Biochemist: The target is a bacterial polymerase beta nucleotidyltransferase domain-containing protein.

Target sequence: MERNMERSKTSVEEIVQRIADHLRPEKIILFGSRAQGKAQGKASPESDIDLLIVYAGPKSKREVKLEVHSLFKHPDFSMDVFVLTPQELEMQKAIANTLAREVTESGVVFYG

Starting binder sequence: PSIAEIRRRIRELLLEEGIHIGGDEEAEFNIKRIARKVLRENPDASFEELKRLAREELYKVERELAQ

Here is the predicted structure of the unmutated complex.
Amino acid sequence: MERNMERSKTSVEEIVQRIADHLRPEKIILFGSRAQGKAQGKASPESDIDLLIVYAGPKSKREVKLEVHSLFKHPDFSMDVFVLTPQELEMQKAIANTLAREVTESGVVFYG
Amino acid sequence: PSIAEIRRRIRELLLEEGIHIGGDEEAEFNIKRIARKVLRENPDASFEELKRLAREELYKVERELAQ
Repeated sequence: MERNMERSKTSVEEIVQRIADHLRPEKIILFGSRAQGKAQGKASPESDIDLLIVYAGPKSKREVKLEVHSLFKHPDFSMDVFVLTPQELEMQKAIANTLAREVTESGVVFYG
Repeated sequence: PSIAEIRRRIRELLLEEGIHIGGDEEAEFNIKRIARKVLRENPDASFEELKRLAREELYKVERELAQ
């Protein structure tokens, strides 16, 4: 038997918990196709995982993204990680076609 | 063309055209969004046509962010 976790792909909940335990961000929000499919009951485990990390700590956005990706050595999922401060999220959500706007309109809060 | 190839070309276009769409996060978000959009909506388009369509989308985002 191949490793059992191949039949039960790493869940968004597990991914988020690993990130939260390590980084302690303000929030972690799922958005994009998985969030939309989850709301409609059509989410596919093969879809990209788009996460917004709302982070107010001292690390740079680059550092945060590198640390988050390093938590998963051989992931069985595809993940894009985006980082905004709480202030950026609040200020930018009013502008169409922004990351903040999309996350505000269709995101699902998984932590925080 | 793959989504990665289109994303790379869009990133190059941002630099070549001097398009300003916020900080790095906003740029990468829009690069991904636009690449997925043009590929999905134009499955038979050539790489050159996809670039042209992506350029139009980038300028639209720039205008909205500059408001």

Structural biologist: All structures and binding changes here are computed predictions, unconfirmed by measurement.

Biochemist: With the starting binder as our template, is it improved by F29S, R33M and K60Y?

Structural biologist: It appears not; predicted binding worsens greatly, with no reliable bound arrangement. Binder F29, on helix 2, nestles against target F31, F82, T98, L99 and E102, while binder R33 and, marginally, K60 touch target N97. Serine probably cannot cover that largely hydrophobic patch, though the three effects are inseparable here.

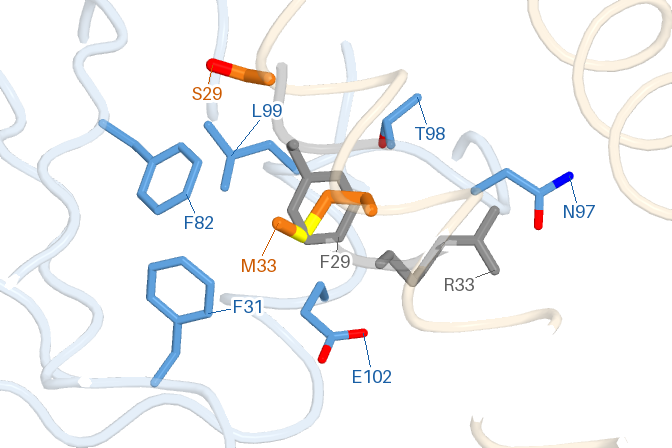
F29S and R33M near target F31, F82, N97 and L99, with old side chains gray, new ones orange and target residues blue. Only one of the repeated predictions is pictured each time, with dashes for its possible hydrogen bonds; some don't hold up in repeat predictions, and the text doesn't count them.

Biochemist: Does the E26W candidate outperform the template?

Structural biologist: No, it is predicted to underperform badly. Binder E26, on helix 2, rests against target T98 and hydrogen-bonds to the backbone of target L99. The candidate has no dependable placement, perhaps because bulky tryptophan cannot reproduce that bond.

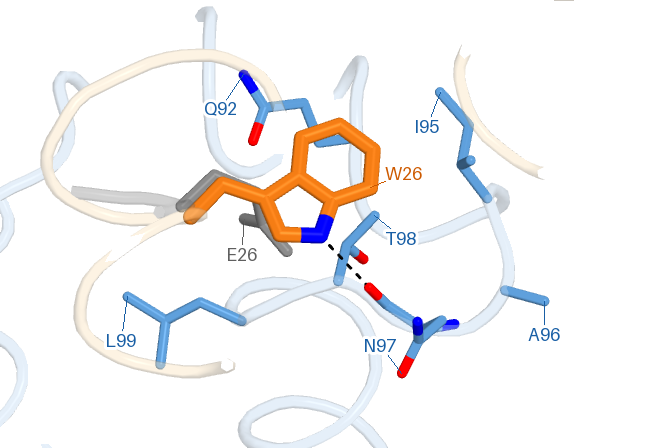
E26W beside target N97, T98 and L99.

Biochemist: Briefly: K60Q and binding?

Structural biologist: Essentially no predicted effect, so the template stands. Binder K60, on helix 3, only grazes target N97, and glutamine makes no lasting contact, so there seems little to lose.

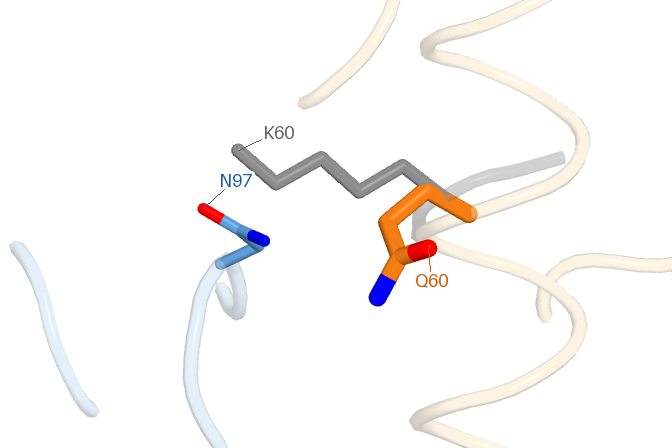
K60Q near target N97.

Biochemist: Do E28Y, F29Q and K32E together favor or disfavor binding?

Structural biologist: They strongly disfavor predicted binding, leaving the binder's position uncertain. Binder E28 merely brushes target F82, but binder K32, also on helix 2, forms salt bridges with target D48, D50 and D80. Glutamate would probably be repelled there, and the binder loses its F29 ring too.

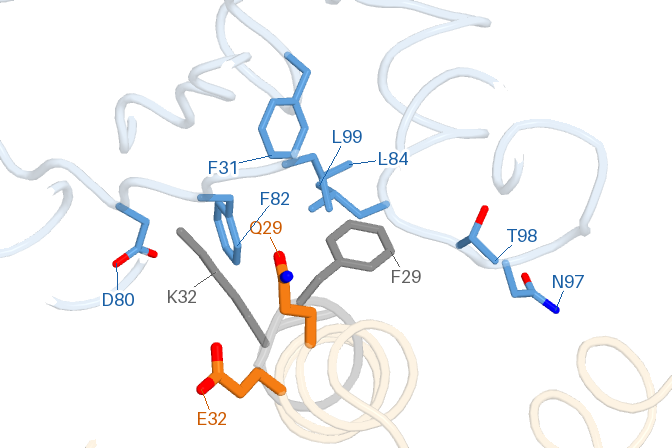
F29Q and K32E laid onto the template's pose, near target F31, D80 and F82.

Biochemist: Explain what E25W, R33H and E64M do to binding.

Structural biologist: They are predicted to impair it severely, and no clear complex emerges. Binder E25, on helix 2, forms a salt bridge with target K65. Target N97 touches binder R33 and hydrogen-bonds to binder E64 on helix 3. Losing those polar links may matter, but no replacement is isolated.

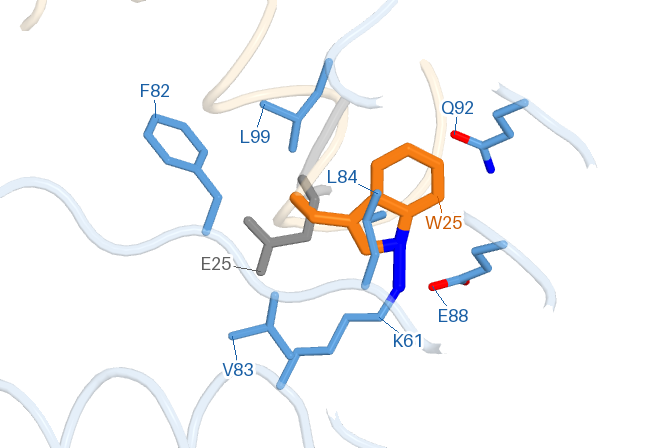
E25W among target K61, F82, V83 and L84.

Biochemist: Should the candidate with R9L, H20Y and E26T bind worse than the template?

Structural biologist: No, it is expected to bind about equally, so the template stays. Binder positions 9, on helix 1, and 20, in a loop, lack stable target contacts before and after. Threonine, small and polar, preserves the contact with target T98 and the backbone bond to target L99. New contacts from binder D24, E25 and L65 to target K61, L84 and N97, respectively, bring no net gain.

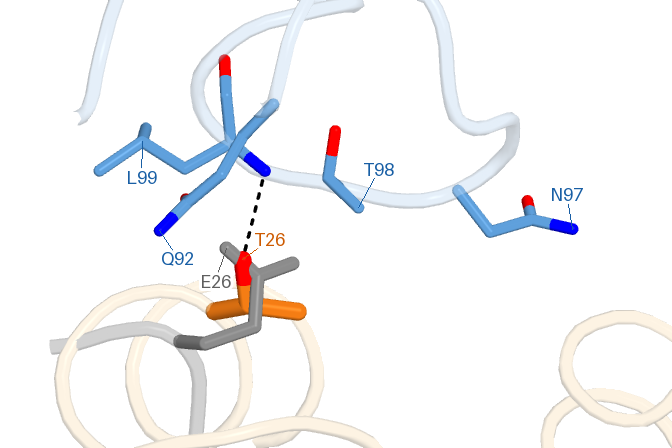
E26T beside target T98 and L99.

Biochemist: Is the binder improved by F29I?

Structural biologist: It appears not; computed binding falls sharply, with no trustworthy placement. Isoleucine is hydrophobic too, so I infer that the patch around target F31 and L99 needs phenylalanine's flat shape and reach.

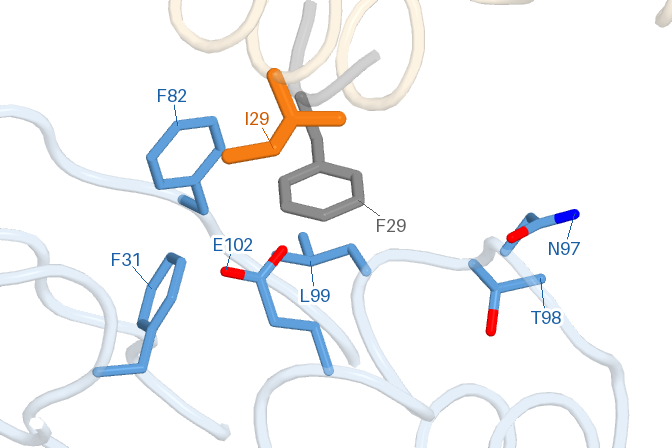
F29I among target F31, F82, L99 and E102.

Biochemist: Is it fair to say that E26L outperforms the template?

Structural biologist: No, it is predicted to underperform, though less severely than tryptophan, and its position is unresolved. Leucine's side chain cannot hydrogen-bond to the backbone of target L99 as glutamate and threonine can, which may explain the decline.

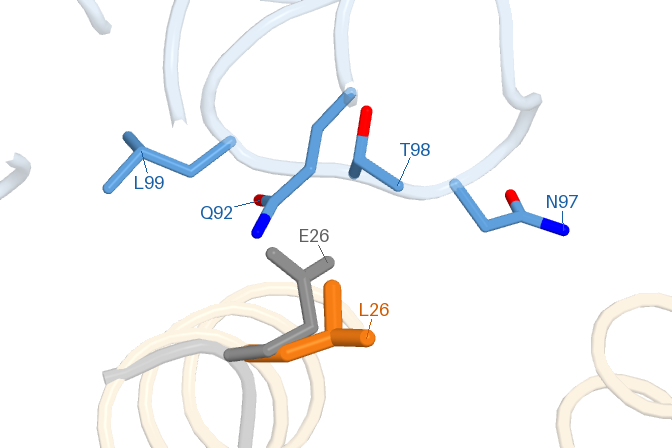
E26L beside target T98 and L99.

Biochemist: Briefly: R33K and binding?

Structural biologist: A large predicted improvement, and this becomes the template. On binder helix 2, arginine leans on target N97, whereas lysine just skims target E102. Binder E25 also gains contact with target L84. A slimmer cation may fit more easily, but these modest changes hardly explain so large a gain.

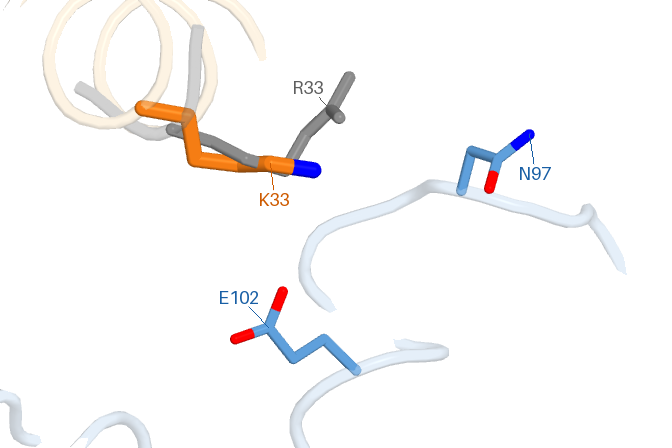
R33K near target N97 and E102.

Biochemist: Comment on whether R7T, E26L and F29I favor binding.

Structural biologist: They heavily disfavor modelled binding, and no credible complex forms. Binder R7, on helix 1, supplies a salt bridge to target D80 that threonine cannot. E26L and F29I each hurt the earlier template, so the cost of R7T remains unknown.

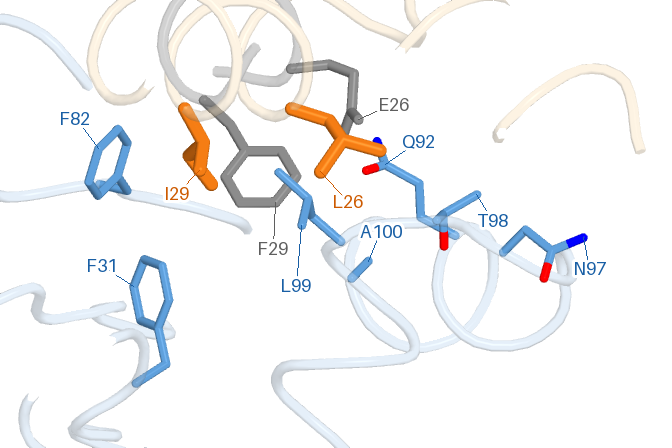
F29I and E26L near target F31, F82, T98 and L99.

Biochemist: What does S46D do to binding?

Structural biologist: It leaves predicted binding about unchanged and is not carried forward. Neither serine nor aspartate in this binder loop steadily engages the target.

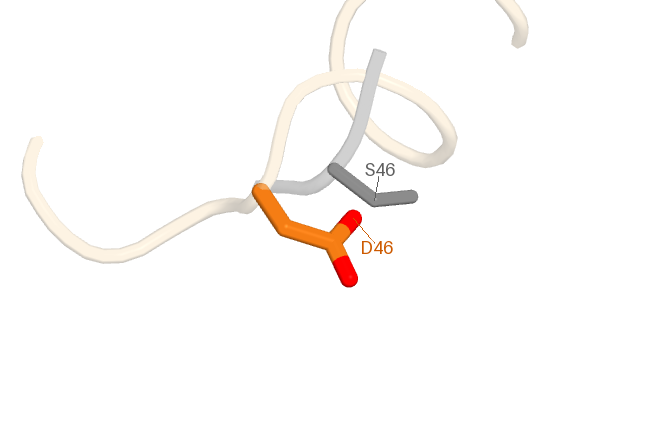
S46D, with no target residue close enough to draw.

Biochemist: Should the candidate with I6L, D24E and K51M bind worse than the template?

Structural biologist: No, it is expected to bind better, and all three join R33K in the template. Binder positions 6 and 51, on helices 1 and 3, make no persistent target contact either way. At binder position 24, on helix 2, the longer glutamate just reaches target K65, unlike aspartate. Charge attraction or steadier helices might help, but the contacts do not settle it.

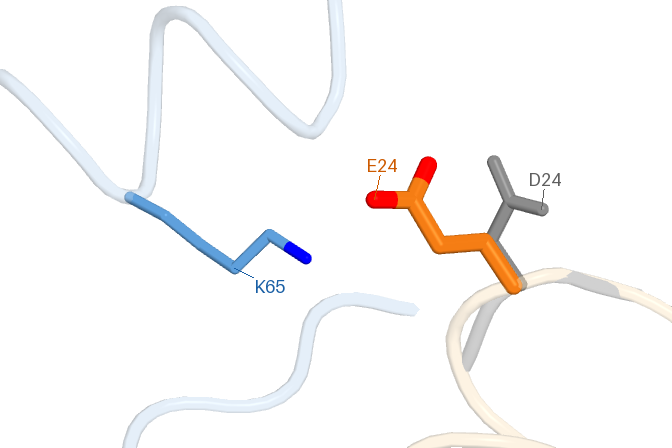
D24E near target K65.

Biochemist: Is this binder improved by E25Q?

Structural biologist: It appears not; predicted binding worsens. Binder E25 now lies against target K61, F82, V83 and L84, bonding to the V83 backbone and pairing with K65. Glutamine keeps the backbone bond and touches target F82 and L99, but offers target K65 only a hydrogen bond. Added contacts from binder N30, V61 and E64 to target N97 do not compensate, suggesting that the charge matters.

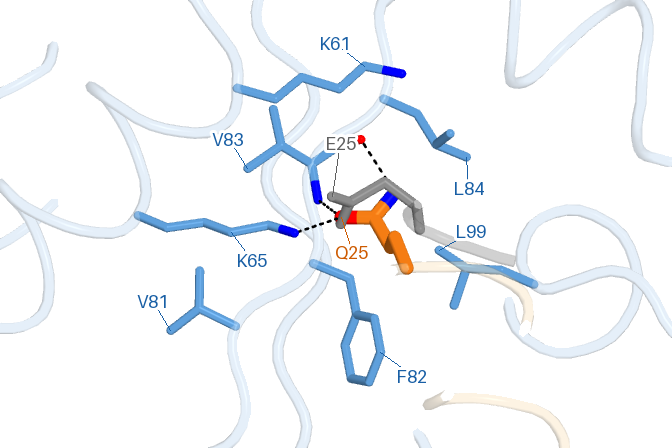
E25Q among target K65, F82, V83 and L99.

Biochemist: Does the candidate with R7P, E25D and F29Y outperform the template?

Structural biologist: No, its computed binding is far weaker. Proline loses the salt bridge to target D80 and may distort binder helix 1. Aspartate keeps the bonds to target K65 and V83 but loses target K61 and L84. Tyrosine retains the ring contacts, adding target F82 and a hydrogen bond to target E102, while binder R36 gains a salt bridge to target D50. No single replacement can be blamed.

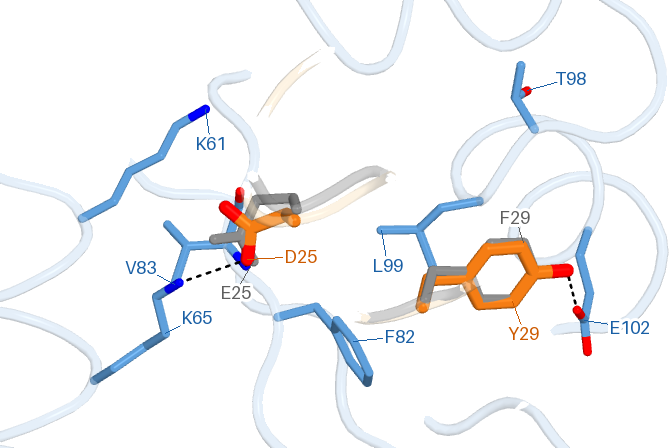
E25D and F29Y near target K65, F82, V83 and E102.

Biochemist: Briefly: E25Y, E26Y and F29K?

Structural biologist: They greatly impair predicted binding, with no settled placement. The binder gives up its charge partner for target K65, the glutamate bonded to target L99 and the ring against target F31. Any of these could contribute.

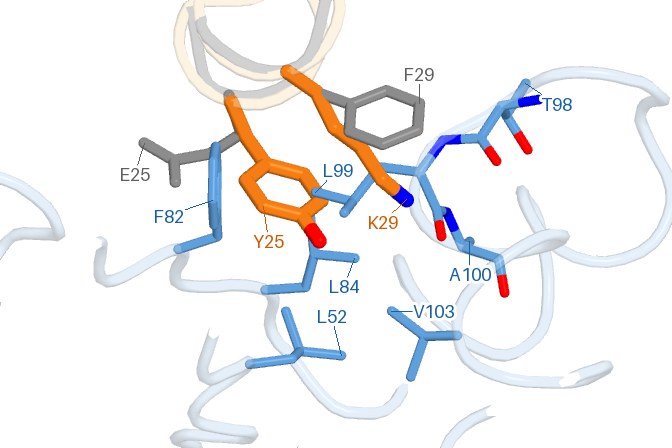
E25Y and F29K laid onto the template's pose, near target F82, L84 and L99.

Biochemist: Do E25Y, E28S and K32W favor or disfavor binding?

Structural biologist: They strongly disfavor it in the predictions, and the bound geometry is uncertain. Binder E28 has only a glancing contact with target F82, so the likelier cause is that bulky aromatics replace the salt-bridging residues facing target K65 and the target's D48, D50 and D80.

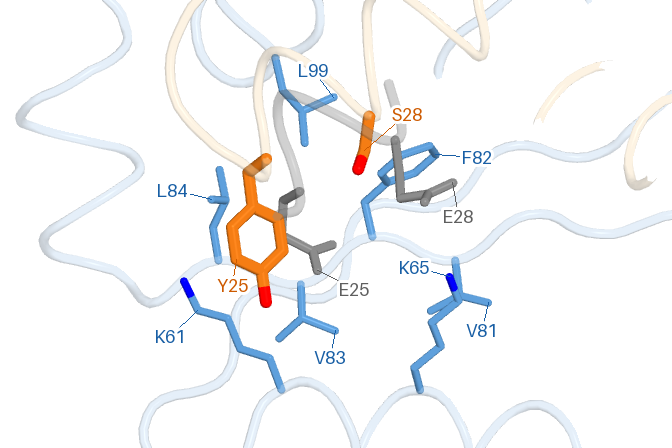
E25Y and E28S near target K61, K65, F82 and V83.

Biochemist: Which candidate ranks best overall?

Structural biologist: The one carrying I6L, D24E, R33K and K51M. It is predicted to bind far better than the start, with a confidently modelled interface.

Its sequence: PSIAELRRRIRELLLEEGIHIGGEEEAEFNIKKIARKVLRENPDASFEELMRLAREELYKVERELAQ

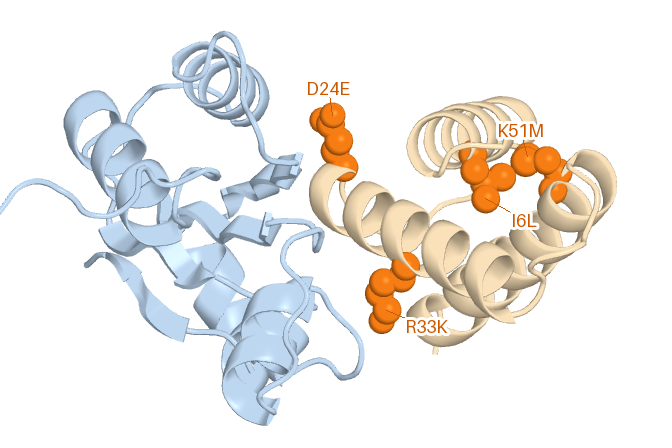
The whole final complex, target pale blue and binder pale orange, with side chains that differ from the start as orange spheres.

Biochemist: What does this target want from a binder?

Structural biologist: The predictions favor an interface carried by binder helix 2: glutamate at 25 for target K65 and the V83 backbone, a hydrogen-bonding glutamate or threonine at 26 for the target's L99 backbone, and phenylalanine at 29 for the patch around target F31. They prefer lysine to arginine at binder position 33. Positively charged binder R7, K32 and R36 meet the target's aspartates, although their individual contributions are not isolated.

They argue against neutralizing binder position 25, putting leucine or tryptophan at 26, or removing the ring at 29, and, less directly, against giving up the positive charges at 7 and 32.